The target is the bacterial ribonuclease VapC: MKNNSLIYLLDTNVCIMYLKGKSLSINHHLDNLEPEKIAVCSVVKAELFYGSMRSNNLQKAIAVQKIFIEQFVSLPFDDECAENYGKIRADLANSGTPISSNDIQIASIALVNNLILVTHNVREFKRVKGLQIEDWEIV

The starting binder is a nanobody of 113 residues: EVQLVESGGGVVQPGGSLRLSCVASRITIEESNFAWYRQTPGNQRDWLATIEFDDETSYADSVKGRFTVSRDNAKNTVYLQMNSLRPEDTALYYCRDKILRYWGQGTLVTVSS

The two are predicted to dock like this:
Amino acid sequence: MKNNSLIYLLDTNVCIMYLKGKSLSINHHLDNLEPEKIAVCSVVKAELFYGSMRSNNLQKAIAVQKIFIEQFVSLPFDDECAENYGKIRADLANSGTPISSNDIQIASIALVNNLILVTHNVREFKRVKGLQIEDWEIV
Amino acid sequence: EVQLVESGGGVVQPGGSLRLSCVASRITIEESNFAWYRQTPGNQRDWLATIEFDDETSYADSVKGRFTVSRDNAKNTVYLQMNSLRPEDTALYYCRDKILRYWGQGTLVTVSS
């Protein structure tokens, strides 16, 4: 990958929890990391923008969301991710332990880019072989 | 560049009230989320309250019903109204822009009999 400084990929809920300010542990982790070490992928952005579009004040919600996510590295769900997605989904189907399509896409981006996925949904993501996970909600 | 300046701290008796102000410069507060935190010696900062760009508010259980966060866009100021103050509310109080990740310098509140 061209950006060797990247370490972490944030899931959607981590972004939401940070923006609300409720989790001191998430705050502490993000405040002590340089933004170039953190990625927010296109799938997470899609989920965040969906939330913004449901706001009573969607113009402000979209503007605020863009300012936040533009501070971090953006990663696409590209063709290499798509191939990895197929492998992950097949493995999970064969094990009888499916996870959502959006979560598989996020996991594939993390694996392709050799990133640690930051999520509280450890139970589901641990089903993905080789995926490194950190839960920043745990003290 | 961006500055958040808290004021309104001071000494107050238990049961009293204070209103803290956080004046922002070089940003427009209506486009951001702001949170109040406090810190006692030897401890991490504790989250107290958040007001979002759309005026949605949330509070820590420890202050719910006693503290109210609000803002005045015309004055570019975020407020924390603190009622029914207790000695355990003694702390250094900070405001923070959650979108741009800026901290204020803090204002001291002392609640003593």

The site is mostly helical. One part runs from target Tyr18 to Pro35 and includes the charged Lys20 and Asp31; the other, around Lys60 to Phe72, presents the hydrophobic Val64, Ile67 and Phe68. Numbering is sequential along each chain and follows no antibody scheme. All structures and binding outcomes here are computed, not measured.

## E31L

Binder Glu31, in CDR1, only grazes target Lys60 and Val64. Does the E31L design bind more tightly than the starting nanobody?

Yes, it is predicted to, and it becomes the incumbent, the design on which further mutations are made. Leu31 rests against target Lys60, Ala63 and Val64, whose hydrocarbon surfaces probably suit leucine better than a carboxylate.

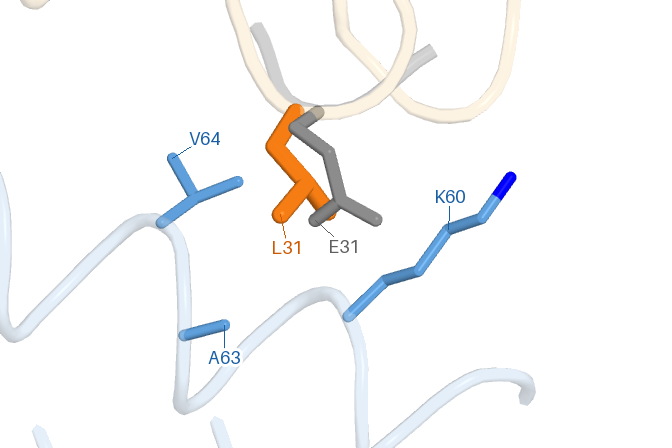
E31L beside target Lys60, Ala63 and Val64, with the old side chain gray, the new one orange and target residues blue. In every panel, a dashed line is a polar contact in that particular model; the text goes by what most predictions agree on, which may be fewer bonds.

## R96I and R101L

In the binder's CDR3, Arg96 forms a salt bridge with target Asp31, while Arg101 hydrogen-bonds to the backbone of target Leu30 and Leu33. Where does R96I with R101L stand relative to the incumbent?

Behind it in predicted binding, so neither mutation stays. Leu101 meets target Tyr18, Pro35, Gln71 and Phe72, but Ile96 hardly reaches Asp31, and binder Ile99 loses its backbone bond to Gln71. The new packing seems not to repay the lost polar contacts, though either mutation could be responsible.

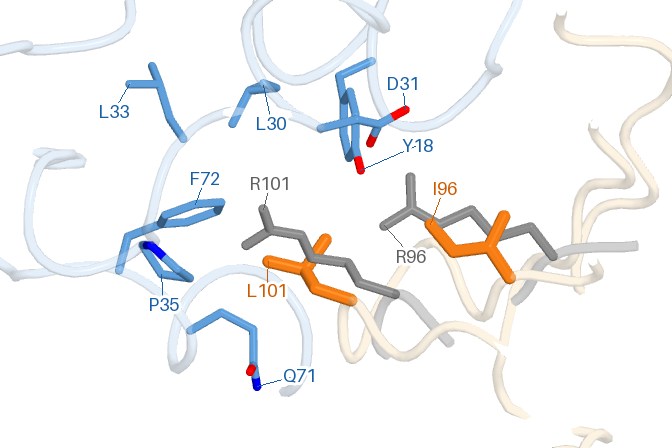
R96I and R101L with target Tyr18, Leu30, Asp31, Pro35 and Phe72.

## L100S

Binder Leu100 lightly brushes target Ile67 and Gln71. Does L100S improve binding?

No, the prediction is roughly neutral, and the incumbent stands. Ser100 just reaches target Gln71, suggesting that this CDR3 side chain contributes little.

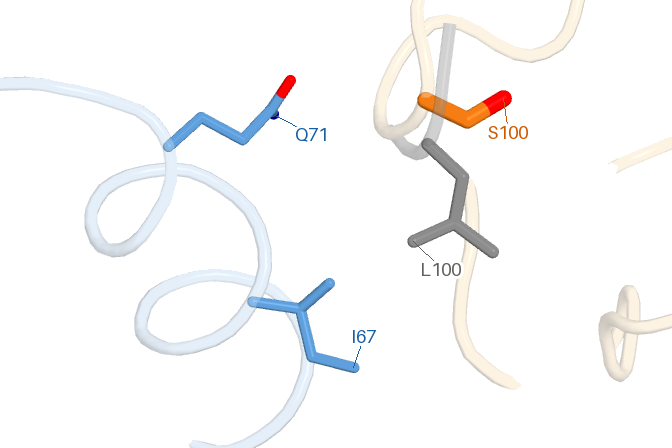
L100S near target Ile67 and Gln71.

## K98N

Binder Lys98, in CDR3, lies against target Tyr18 and hydrogen-bonds to Asn27. Is binding preserved, improved or reduced after K98N?

Predicted binding is improved, and the mutation is kept. Asn98 bonds to target Tyr18 through its backbone. Binder Tyr37 and Arg45 now touch target Leu24, and binder Arg96 meets target Asn27. Removing the long, charged lysine may let the surfaces settle closer.

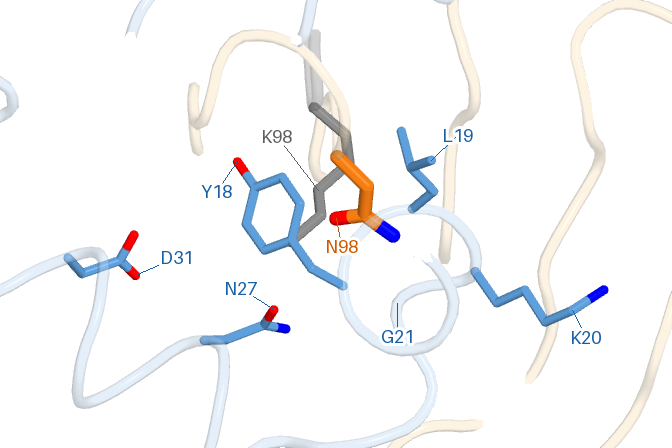
K98N with target Tyr18 through Gly21, Asn27 and Asp31.

## N98M and L100S

Binder Asn98 has that backbone bond to target Tyr18, and binder Leu100 now leans on target Ile67. Does a design with N98M and L100S bind more tightly than the incumbent?

Yes, far more tightly by prediction, and both mutations carry forward. Met98 keeps the bond and adds packing against target Tyr18 and Gly21, while Ser100 only skims Gln71. A few contacts elsewhere lapse, including binder Arg45 with target Leu24. Since L100S alone is neutral in an earlier background, methionine's nonpolar packing is the likelier cause.

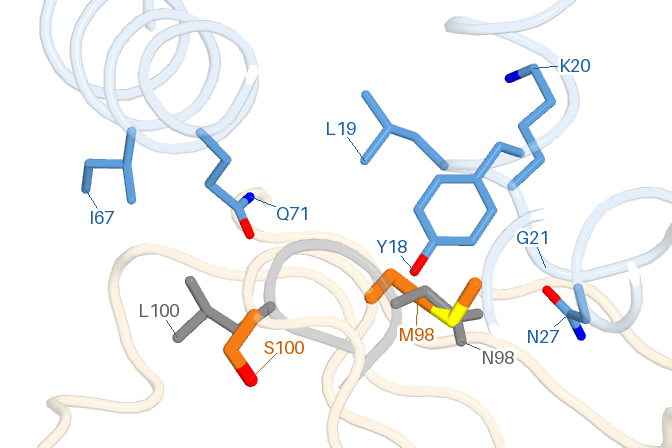
N98M and L100S with target Tyr18, Gly21, Ile67 and Gln71.

## D97V

Binder Asp97, in CDR3, scarcely contacts target Tyr18. Where does D97V place the design against the incumbent?

Far behind in predicted binding, and it is dropped. Val97 has no lasting target contact, binder Met98 and Arg101 stop packing against target Tyr18, and binder Arg96 loses its bond to target Asn27. The effect looks indirect: a polar residue here may help shape the loop.

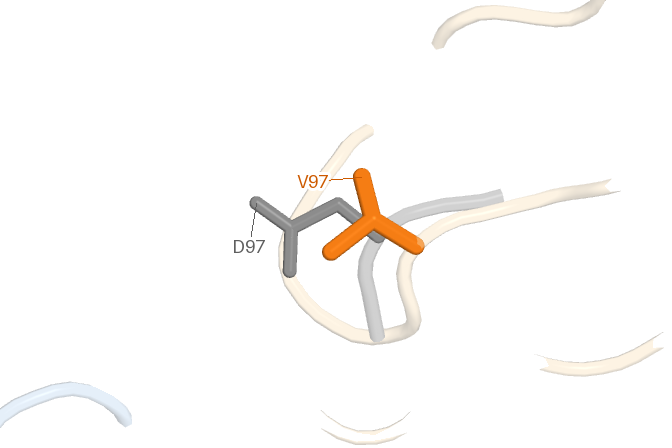
D97V, with no target residue near enough to draw.

## M98Y

Binder Met98 sits against target Tyr18 and Gly21. Does M98Y improve binding?

No, it makes predicted binding much worse, so methionine stays. Tyr98 retains those contacts and adds hydrogen bonds to target Asn27 and the Gly21 backbone. However, binder Trp47 and Thr50 lose their packing against target Gly21 and Lys20, respectively. The rigid ring may gain its contacts at its neighbours' expense.

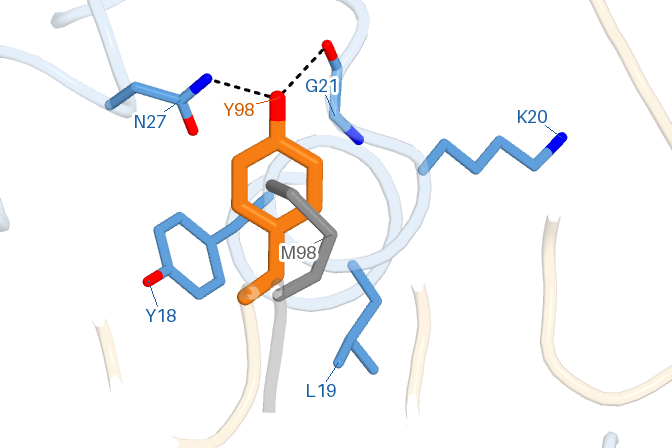
M98Y with target Tyr18 through Gly21 and Asn27.

## R96Y and I99V

Binder Arg96 engages target Tyr18, Asn27 and Asp31, while binder Ile99 covers target Val64, Ile67 and Phe68. Is binding preserved, improved or reduced following R96Y and I99V?

Predicted binding is greatly reduced, and the pair is discarded. Tyr96 hydrogen-bonds to target Tyr18 and Asp31 but cannot form a salt bridge. Val99 keeps isoleucine's partners, although binder Leu31 slips off target Val64 and Ile67. The lost charge is a plausible cause, but the smaller valine may share the blame.

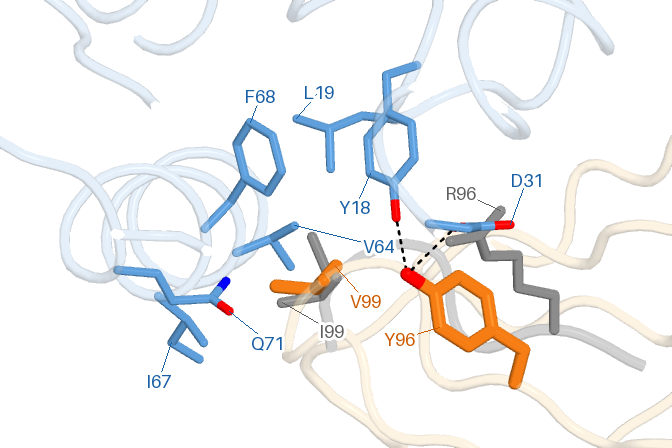
R96Y and I99V with target Tyr18, Asp31, Val64, Ile67 and Phe68.

## I99L

Besides covering that hydrophobic patch, binder Ile99 makes a backbone hydrogen bond to target Gln71. Does the I99L design bind more tightly than the incumbent?

No, it is predicted to bind about as tightly, and isoleucine remains. Leu99 makes the same contacts, so the patch apparently accepts either branching pattern at this size.

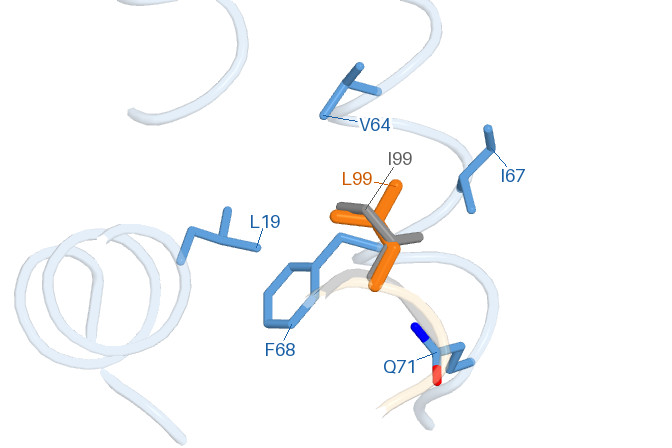
I99L with target Val64, Ile67, Phe68 and Gln71.

## L31M

Binder Leu31 touches target Lys60, Val64 and Ile67. Where does L31M stand relative to the incumbent?

Level with it in modelled binding, so leucine is retained. Met31 reaches the same residues plus target Ala63. Either nonpolar side chain seems to cover this stretch of helix adequately.

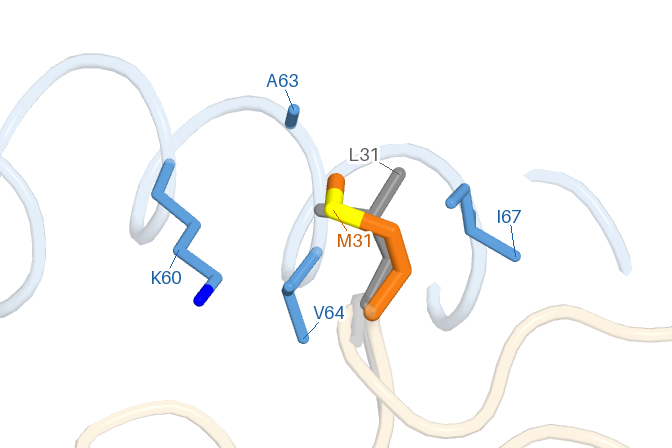
L31M with target Lys60, Ala63, Val64 and Ile67.

## E52P

Binder Glu52, in CDR2, forms a salt bridge with target Lys20. Does E52P improve binding?

No, computed binding is far worse, and glutamate stays. Pro52 makes no stable target contact, and binder Glu30 and Leu31 lose packing against target Lys60 and Ile67, respectively. The missing charge pair probably matters, though proline may also distort the loop.

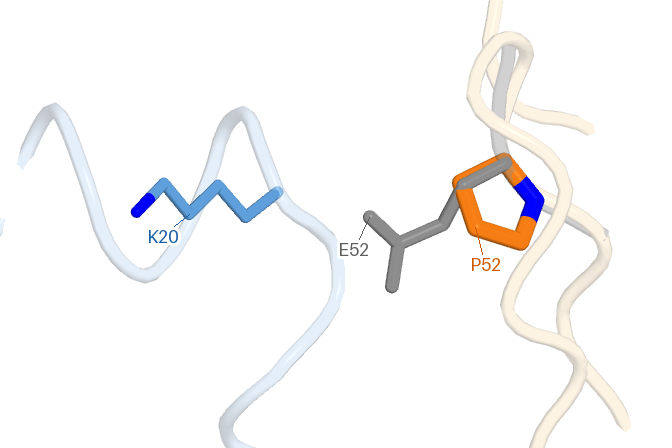
E52P near target Lys20, with the old binder overlaid on the new pose.

## R96H and M98Y

Binder Arg96 pairs with target Asp31 and bonds to Asn27, while binder Met98 contacts target Tyr18 and Gly21. Do R96H and M98Y together preserve, improve or reduce binding?

They sharply reduce predicted binding, and neither is kept. His96 offers target Asp31 a hydrogen bond in place of the salt bridge. Tyr98 spreads across target Tyr18 through Gly21, while binder Tyr37 and Trp47 lose their hold on Gly21. M98Y alone already does much worse, so histidine's share is unclear.

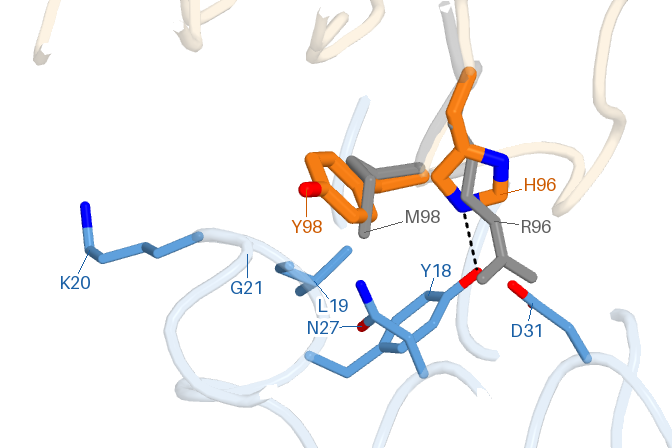
R96H and M98Y with target Tyr18 through Gly21, Asn27 and Asp31.

## N33T

Binder Asn33, in CDR1, hydrogen-bonds to the backbone of target Leu19. Does N33T make the nanobody bind more tightly?

No, predicted binding is about the same, and the incumbent is unchanged. Thr33 merely grazes target Leu19, which suggests the bond is dispensable.

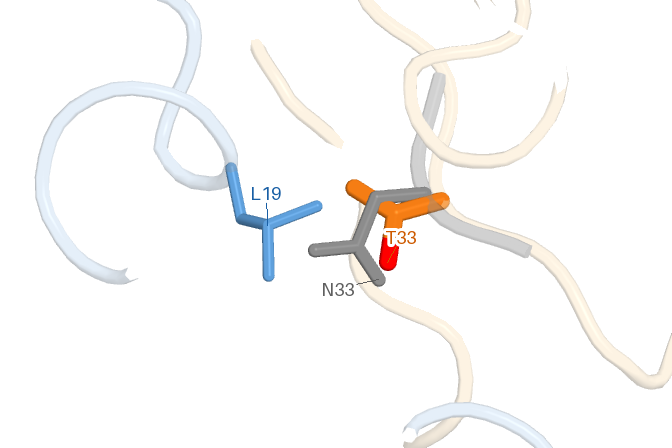
N33T beside target Leu19.

## R96K

Binder Arg96 rests on target Tyr18, bonds to Asn27 and pairs with Asp31. Where does R96K leave the design relative to the incumbent?

Level in predicted binding, so arginine stays. Lys96 keeps the salt bridge and hydrogen-bonds to target Tyr18 and Asn27. Positive charge may therefore matter more than arginine's particular shape.

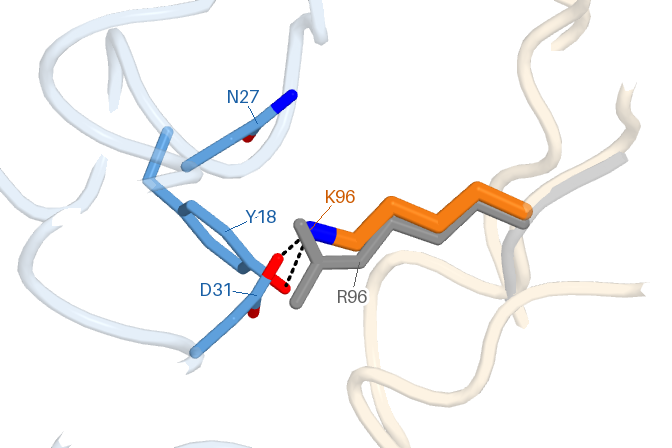
R96K with target Tyr18, Asn27 and Asp31.

## D97N

Binder Asp97 has only a glancing contact with target Tyr18. Does D97N improve binding?

No, it is roughly neutral in the prediction and is not adopted. Asn97 touches target Tyr18 just as lightly. Set beside valine's result, this suggests that shape or polarity counts here, while negative charge is optional.

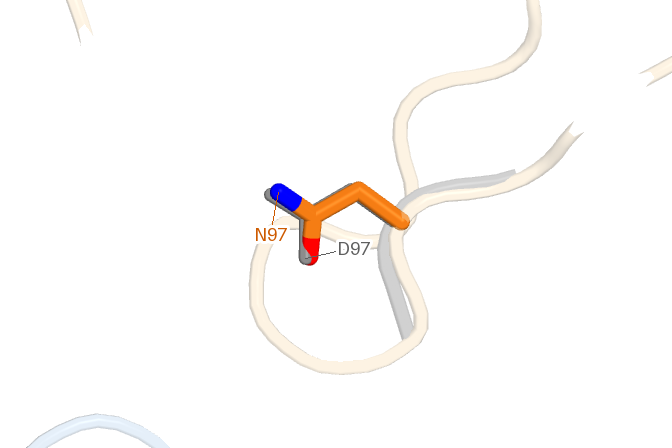
D97N, with no target residue close enough to appear.

## M98I

Binder Met98 lies against target Tyr18 and Gly21, with a backbone bond to the tyrosine. Is binding preserved, improved or reduced following M98I?

Predicted binding is preserved, and the incumbent holds. Ile98 keeps these contacts and adds target Leu19. A medium-sized aliphatic side chain seems sufficient, whether branched or not.

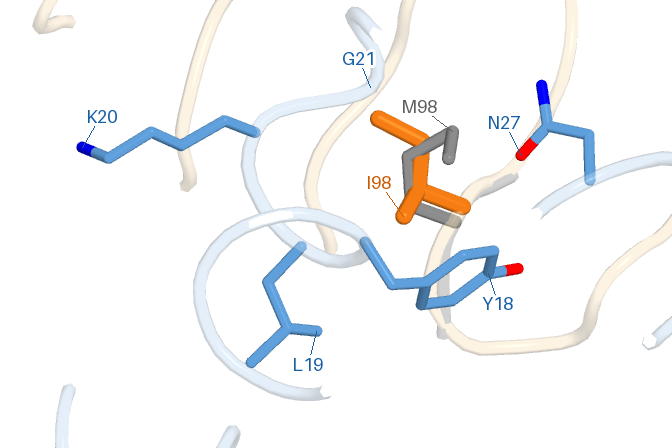
M98I with target Tyr18 through Gly21 and Asn27.

## What the target favors

The best design carries E31L, K98M (by way of asparagine) and L100S. It is predicted to bind far better than the starting nanobody, with a confidently modelled interface.

Its sequence is: EVQLVESGGGVVQPGGSLRLSCVASRITIELSNFAWYRQTPGNQRDWLATIEFDDETSYADSVKGRFTVSRDNAKNTVYLQMNSLRPEDTALYYCRDMISRYWGQGTLVTVSS

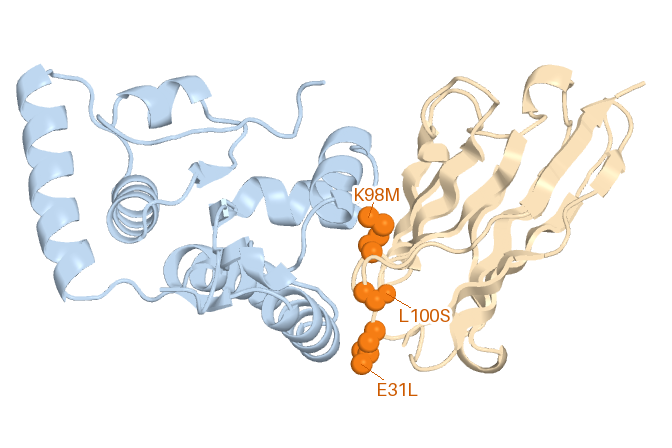
The whole final complex, with the target pale blue, the binder pale orange and side chains that differ from the start as orange spheres.

The predictions favor nonpolar binder side chains around target Val64 and Ile67: leucine or methionine at position 31, and isoleucine or leucine at 99. At binder position 98 they favor methionine or isoleucine, against target Tyr18 and Gly21. They also favor keeping two charge pairs, binder Glu52 with target Lys20 and arginine or lysine at binder 96 with target Asp31. The binder's Glu30, Thr50, Phe53 and Arg101, and its framework residues Tyr37, Trp47 and Trp103, add contacts whose individual worth is untested.

Binder position 33 tolerates threonine, and 100 takes leucine or serine. The predictions argue against tyrosine at 98 despite its extra contacts, proline at 52, and valine at 97, where aspartate or asparagine is preferred. Removing the positive charge at 96 also looks risky, although that evidence comes only from paired mutations.